The target is a transcriptional regulator from Acidimicrobiales, possibly a single domain of it.

Target sequence: MTLPTVLMSVRSPHVERLLSGEKTVELRRRRWRVPDGSSVLLYGSRKERAIVGSLVVKATTDGSPTAIWNAHGRASGLTRSEFRRYFDGAENAVAIEVCDVRSLEDPLTLDELRRRNPRFHVPQSYRFVPPDELAIVLNGERAQLLP

Starting binder: MIEELKELLKEYYKKKLPDDLEELEDFIEYFKDDDEFLLKNLFEYAIAIYEDYPSDNDETLKKIYKLMMKNQ

Here is the predicted structure of the unmutated complex.
């Protein structure tokens, strides 16, 4: 019954679109080995520099970029031009359908995360967060972010 | 090797990912006194670039790849 928790870096404006519900699919080039039902902590990488919310993985689909665009492009929040630029040269794409979006009332900044855990680091794309690290970094925020 | 990887990653970010350069530099500075941890995570940065841009013929990216292969 113990699903993993993942920390995922998402850039503006995509993180904002996830939080608003305008975007219900996250597209990645990297293979995604996170079980359906797993919780994802959203780190806004450029503007926010903070954990800003969470969501749950609903379903994961891999395929060619063309197949993924045809099936999931509209829900991704990308224009066709943005998609072509992002996947230029890619042989694979992953569509991550998401649900149960939650916004953190006060974003948990990188400075505060580092104060709680001096070895805290933001992944380039995503990483698993061990339970002992979760207990340290999500002090009062756990009830807002996780089921 | 770590100094060369730092410089190559910064060079690539300046050209291809300029909006993310500040975050890379912050990471490098924050962990500057822990070479083992820094090197491990800089490789993760490089791996992610390769997975995102596998057909990129960028000269800097090729140098990063060669450096990673020597570390095996």
């Amino acid at each position: 019954m113990t699903l993993p928790t993942v920390l995922m870096s998402v850039r503006s404006p995509h993180v904002e679109r996830l939080l608003s519900g305008e975007k219900t699919v996250e597209l990645r080039r990297r293979r995604w080995r996170v079980p359906d039902g797993s919780s994802v902590l959203l780190y806004g990488s450029r503007k926010e520099r903070a954990i800003v919310g969470s969501l749950v993985v609903k379903a994961t689909t891999d395929g060619s970029p063309t197949a993924i665009w045809n099936a999931h492009g509209r829900a991704s929040g990308l224009t066709r031009s943005e998609f072509r630029r992002y996947f230029d040269g890619a042989e694979n794409a992953v569509a991550i359908e998401v649900c149960d979006v939650r916004s953190l009332e006060d974003p948990l900044t990188l400075d505060e995360l580092r104060r709680r855990n001096p070895r805290f680091h933001v992944p380039q794309s995503y990483r698993f967060v061990p339970p002992d690290e979760l207990a340290i970094v999500l002090n009062g925020e756990r009830a807002q972010l996780l089921p | 090797m770590i100094e060369e990887l730092k410089e190559l990653l910064k060079e690539y970010y300046k050209k291809k990912l300029p909006d993310d350069l500040e975050e890379l530099e912050d990471f490098i500075e924050y962990f500057k006194d822990d070479d083992e941890f820094l090197l491990k995570n800089l490789f993760e940065y490089a791996i992610a670039i390769y997975e995102d841009y596998p057909s990129d013929n960028d000269e800097t990216l090729k140098k990063i790849y060669k450096l990673m292969m020597k570390n095996q």

All structures here are predicted, and every verdict on binding is computed from them rather than measured.

## Round 1: F27Y and F37K

The binder's F27 grazes target R114 and H121, while its F37 rests against R119 and H121. What happens with F27Y and F37K together? The pair comes out behind in the prediction, with no reliable placement on the target. A lysine beside R119 may be repelled, but the two replacements cannot be judged separately.

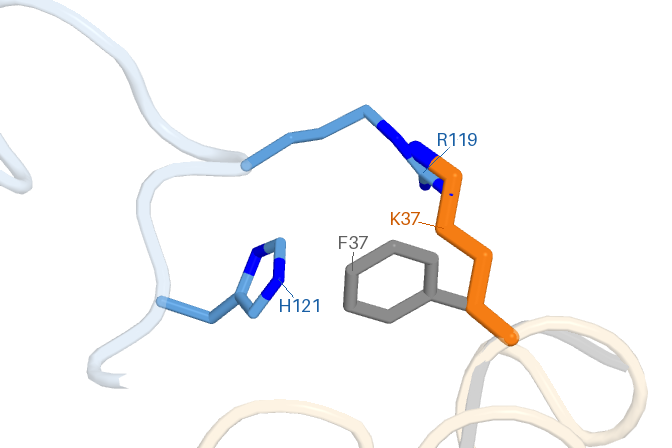
F37K near target R119 and H121, with the variant laid onto the earlier pose and the old side chain gray, the new one orange and target residues blue. Throughout, dashed lines are the polar contacts of just the one model drawn; only those that persist from model to model count as bonds in the text.

## Round 2: E22N

On the binder's second helix, E22 lies against target R49 and forms a salt bridge with it. Does E22N change anything? The prediction stays about level. N22 holds no lasting contact, but binder F27 settles against target H121 and binder D52 against target R30, perhaps offsetting the loss. The starting design remains the current lead.

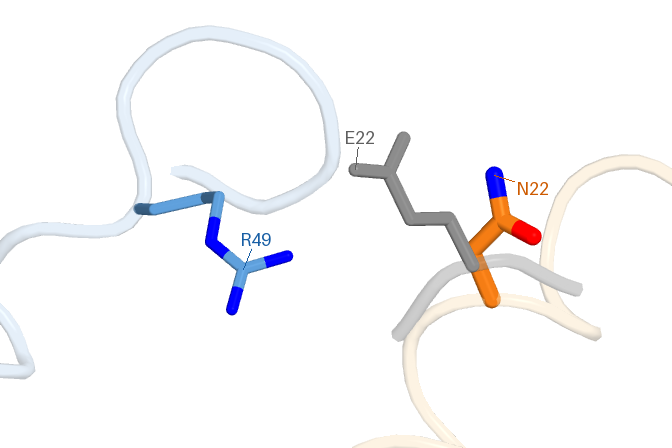
E22N beside target R49.

## Round 3: E23N

Next door, binder E23 leans on target S45. How does E23N fare? Predicted binding is essentially unchanged, so E23 stays. N23 hydrogen-bonds to target R49 and the backbone of S45, and binder F27 again meets target H121. A neutral polar group seems an adequate substitute here.

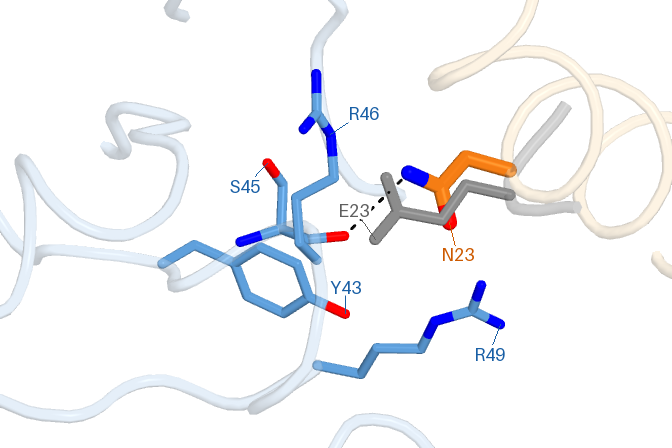
E23N among target Y43, S45, R46 and R49.

## Round 4: D19E and Y53F

Binder D19, on the second helix, only just reaches target R46, and the loop residue Y53 has no regular partner. What do D19E and Y53F do? The modelled interface improves, making this the current lead. E19 lies along R46 and forms a salt bridge, while F53 stays unengaged. Glutamate's extra reach is a plausible cause, though neither replacement is tested alone.

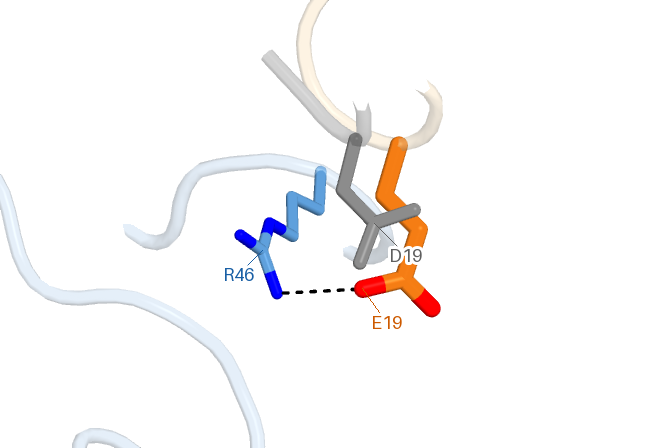
D19E beside target R46.

## Round 5: A48H

A48, on the binder's third helix, sits against target Q124. What follows from A48H? It is predicted to diminish binding and is dropped. H48 merely brushes target R30 and Q124, and binder E23 loses a hydrogen bond to the backbone of target R46. The ring may be too bulky, nudging the binder out of position.

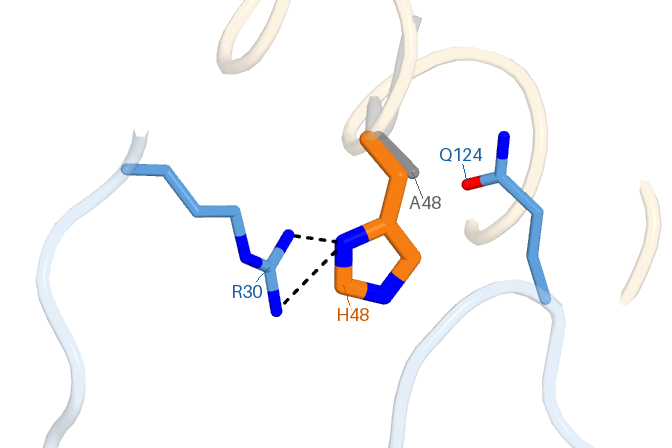
A48H near target R30 and Q124, with the old binder laid onto the new pose.

## Round 6: D34A

In a binder loop, D34 forms a salt bridge with target R119. Where does D34A leave the design? It comes out behind in the prediction, and its position on the target becomes uncertain. Alanine cannot pair with arginine, so this bridge probably helps anchor the binder. D34 stays.

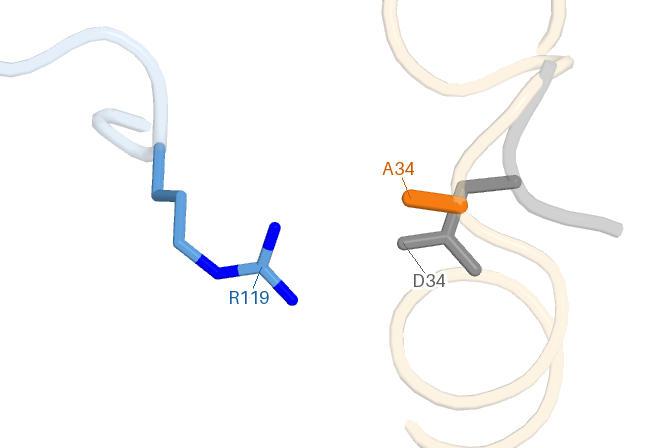
D34A beside target R119.

## Round 7: D52E and D56E

Binder D52, on the third helix, skims target R29, and D56, in the following loop, has no consistent contact. Do D52E and D56E make a difference? The prediction hardly moves, and the current lead stands.

Yet E52 forms a salt bridge with target R11 and rests on Y86, while E56 remains free. Binder N41 also hydrogen-bonds to target H121, and binder Y45 to the backbone of target V122. More contacts need not mean stronger predicted binding.

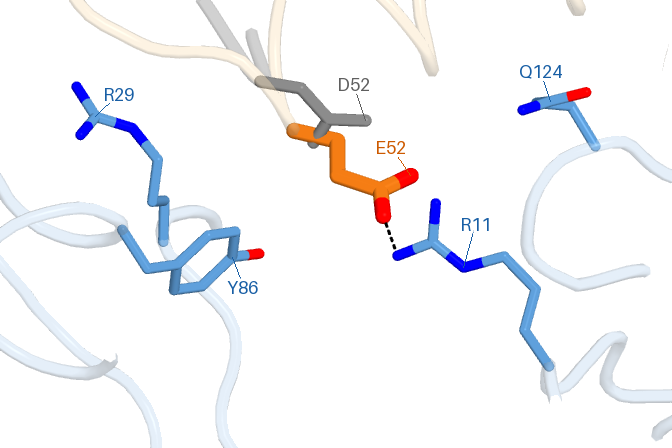
D52E among target R11, R29, Y86 and Q124.

## Round 8: S55N

The binder's loop residue S55 has a glancing contact with target G89. What about S55N? The modelled interface holds steady, and the replacement is not kept. N55 just grazes target D88 instead, and one marginal contact seems worth about as much as the other.

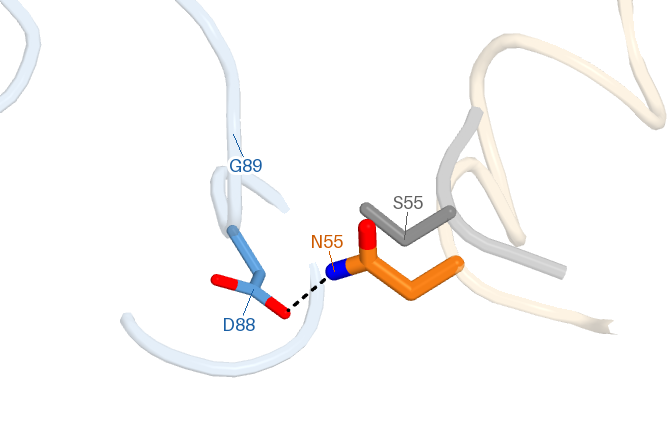
S55N near target D88 and G89.

## Round 9: E22M

In the current lead, binder E22 still pairs with target R49. How does E22M compare? The modelled interface deteriorates, with no dependable docking, so E22 stays. Lost charge alone is an incomplete explanation, since asparagine was tolerated in the starting design. This spot may prefer a polar side chain to a greasy one.

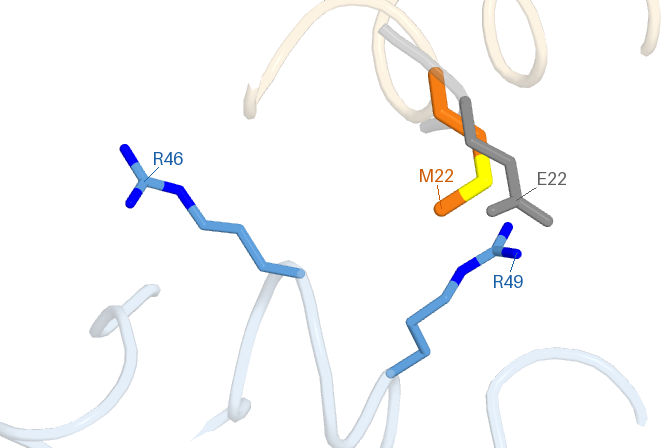
E22M near target R46 and R49.

## Round 10: N41R

On the binder's third helix, N41 makes faint contact with target H121. What does N41R bring to this arginine-rich surface? It is predicted to boost binding and joins the current lead. R41 lies against H121, and binder Y45 gains a hydrogen bond to the backbone of target V122. The longer side chain probably covers the histidine ring better.

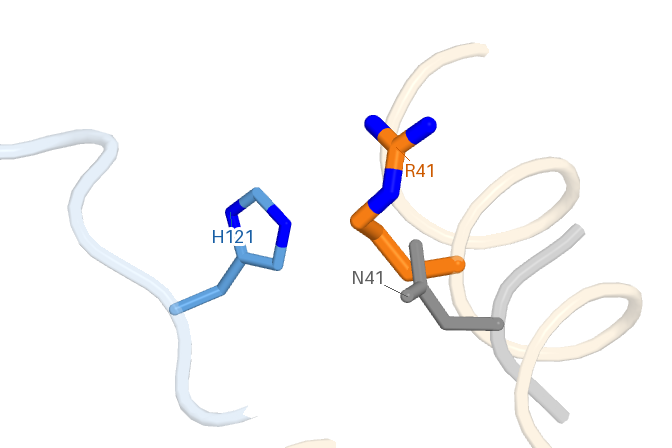
N41R beside target H121.

## Round 11: D35P

Binder D35 begins the third helix and has no stable contact with the target. Can D35P matter? It comes out ahead in the prediction and is carried forward. P35 has no target partner either, so contacts do not explain the gain. Proline often suits the start of a helix and might steady the neighbouring D34.

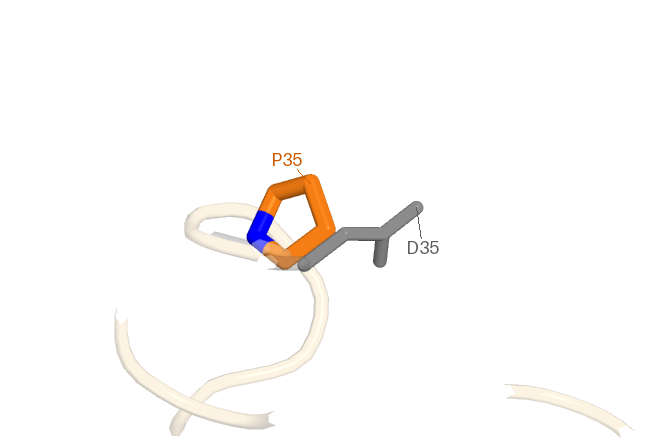
D35P, with no target residue close enough to be drawn.

## Round 12: E19Q and E23M

Binder E19 lies along target R46 in a salt bridge, while binder E23 touches S45 and R49 and hydrogen-bonds to the backbone of R46. What is the effect of E19Q with E23M? The design falls far behind in the prediction and is discarded. It finds no trustworthy pose, plausibly because two acids facing a positive patch vanish at once.

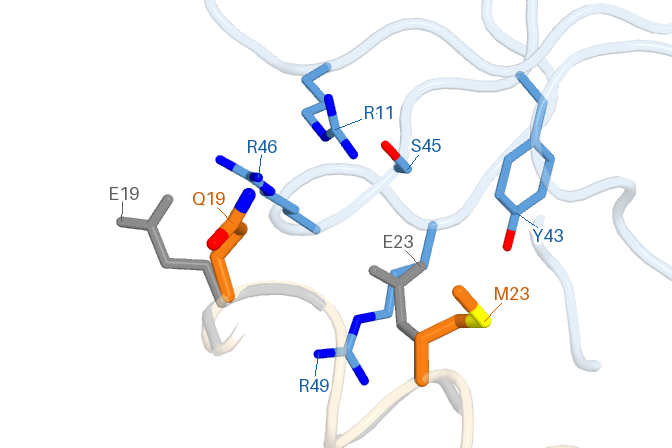
E23M and E19Q near target R11, Y43, S45, R46 and R49, with the variant laid onto the earlier pose.

## Round 13: E23M

And what of E23M alone, at the binder position that meets target S45, R46 and R49? The modelled interface deteriorates, though less than with the pair, so E23 stays. M23 only skims target V122 and Q124, while binder Y13 gains a hydrogen bond to Q124.

Glutamate and asparagine can both hydrogen-bond to the target backbone here, which methionine is poorly equipped to do. The comparison also suggests that E19Q deepened the previous loss.

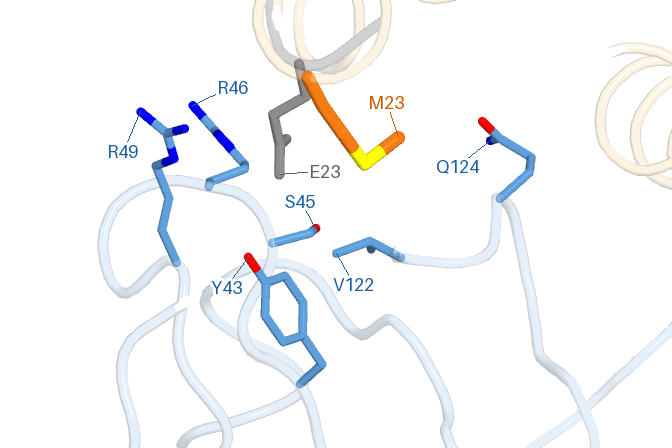
E23M among target Y43, S45, R46, R49, V122 and Q124.

## Round 14: D56E and M68I

Neither the binder's loop residue D56 nor M68, on its fourth helix, keeps contact with the target. How do D56E and M68I turn out? Together they are predicted to boost binding, and both enter the current lead. Neither new residue engages the target, leaving the gain unexplained by contacts. D56E appeared earlier in a neutral pair, but that does not isolate M68I.

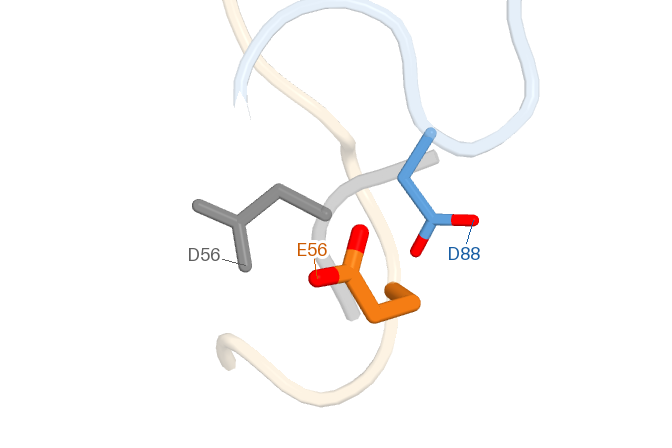
D56E near target D88, with the old binder laid onto the new pose.

## Round 15: L21I and D52E

Binder L21, on the second helix, has no regular target partner, while binder D52 lightly touches target R29, R30, Y86 and Q124. Do L21I and D52E shift the balance? The prediction is much the same, and neither is kept. I21 stays unengaged, while E52 rests on R29, makes a backbone hydrogen bond with it and hydrogen-bonds to Y86. Again, added contacts at this position bring no evident benefit.

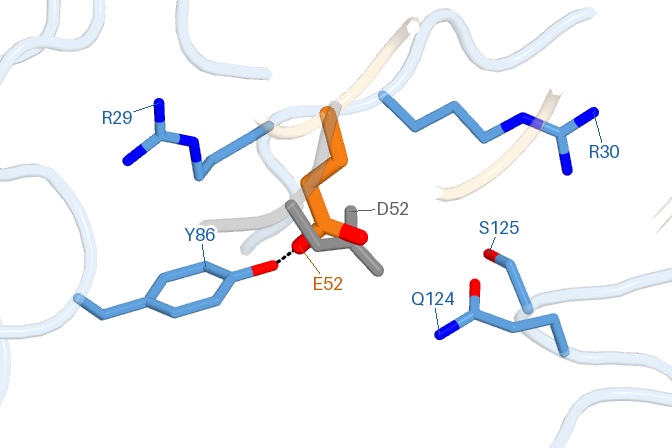
D52E among target R29, R30, Y86, Q124 and S125.

## Round 16: E19S and E22N

Binder E19 and E22 form salt bridges with target R46 and R49, respectively. What comes of E19S with E22N? The modelled interface deteriorates sharply, no convincing pose emerges, and the current lead stands. Since E22N alone was harmless in the starting design, the likely cause is losing E19 or losing both charges together.

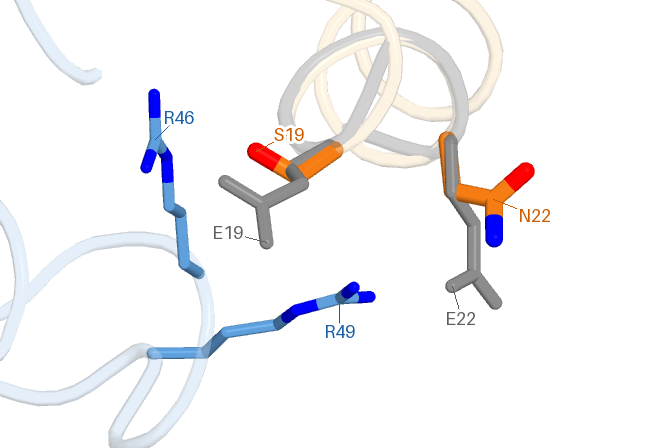
E19S and E22N near target R46 and R49, with the variant laid onto the earlier pose.

## Round 17: P54S

In the current lead, the binder's loop residue P54 just reaches target R29. What does P54S do? Predicted binding stays about where it was, so proline remains. S54 has no lasting contact, suggesting that this light touch contributes little.

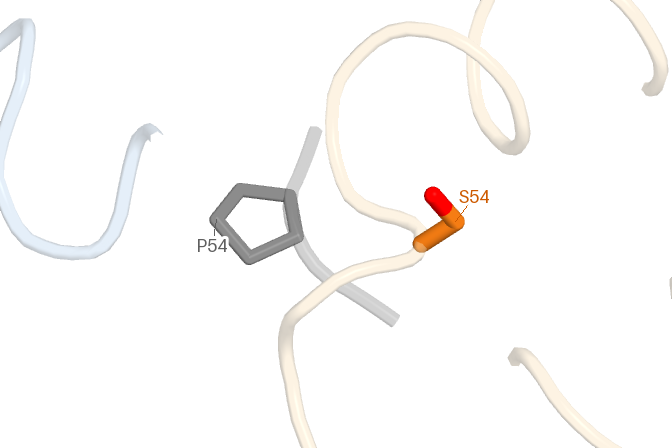
P54S, with the old binder laid onto the new pose and no target residue close enough to be drawn.

## What this target wants

The best design comes from round 14 and carries D19E, D35P, N41R, Y53F, D56E and M68I. It comes out far ahead of the start in the prediction, with a confidently modelled interface.

Final binder: MIEELKELLKEYYKKKLPEDLEELEDFIEYFKDDPEFLLKRLFEYAIAIYEDFPSENDETLKKIYKLIMKNQ

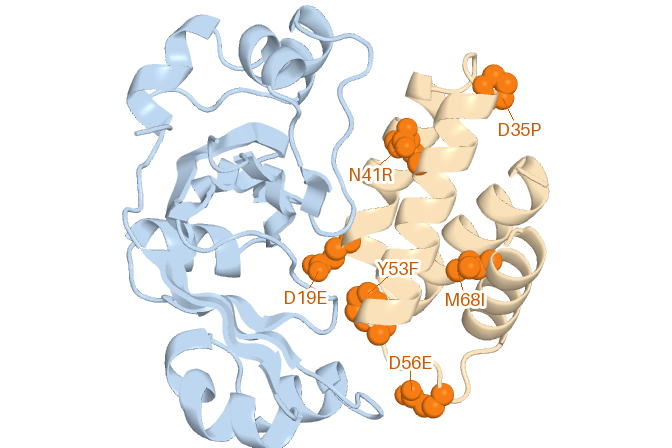
The final complex, with the target pale blue, the binder pale orange and side chains that differ from the start as orange spheres.

The predictions favor acids facing the target's arginines. Binder E19 pairs with R46, D20 with R11 and R46, E22 with R49, D26 with R114, D34 with R119, and E51 with R30. Binder positions 22 and 23 can each take asparagine in the starting design, but fare worse with methionine in later leads.

They also favor broad side chains along the target's stretch from P118 to Q124. Binder F27, F31, F37 and R41 gather around H121, while Y30 and Y45 combine packing with hydrogen bonds to the backbones of target P118 and V122. Binder A48 and I49 meet target Q124, where position 48 seems best kept small. Proline at binder position 35 helps in the model without steady target contact.

The changes to avoid, by these predictions, are removing the acid at binder position 34, neutralising 19 together with 22 or 23, putting methionine at 22 or 23 or histidine at 48, and combining F27Y with F37K.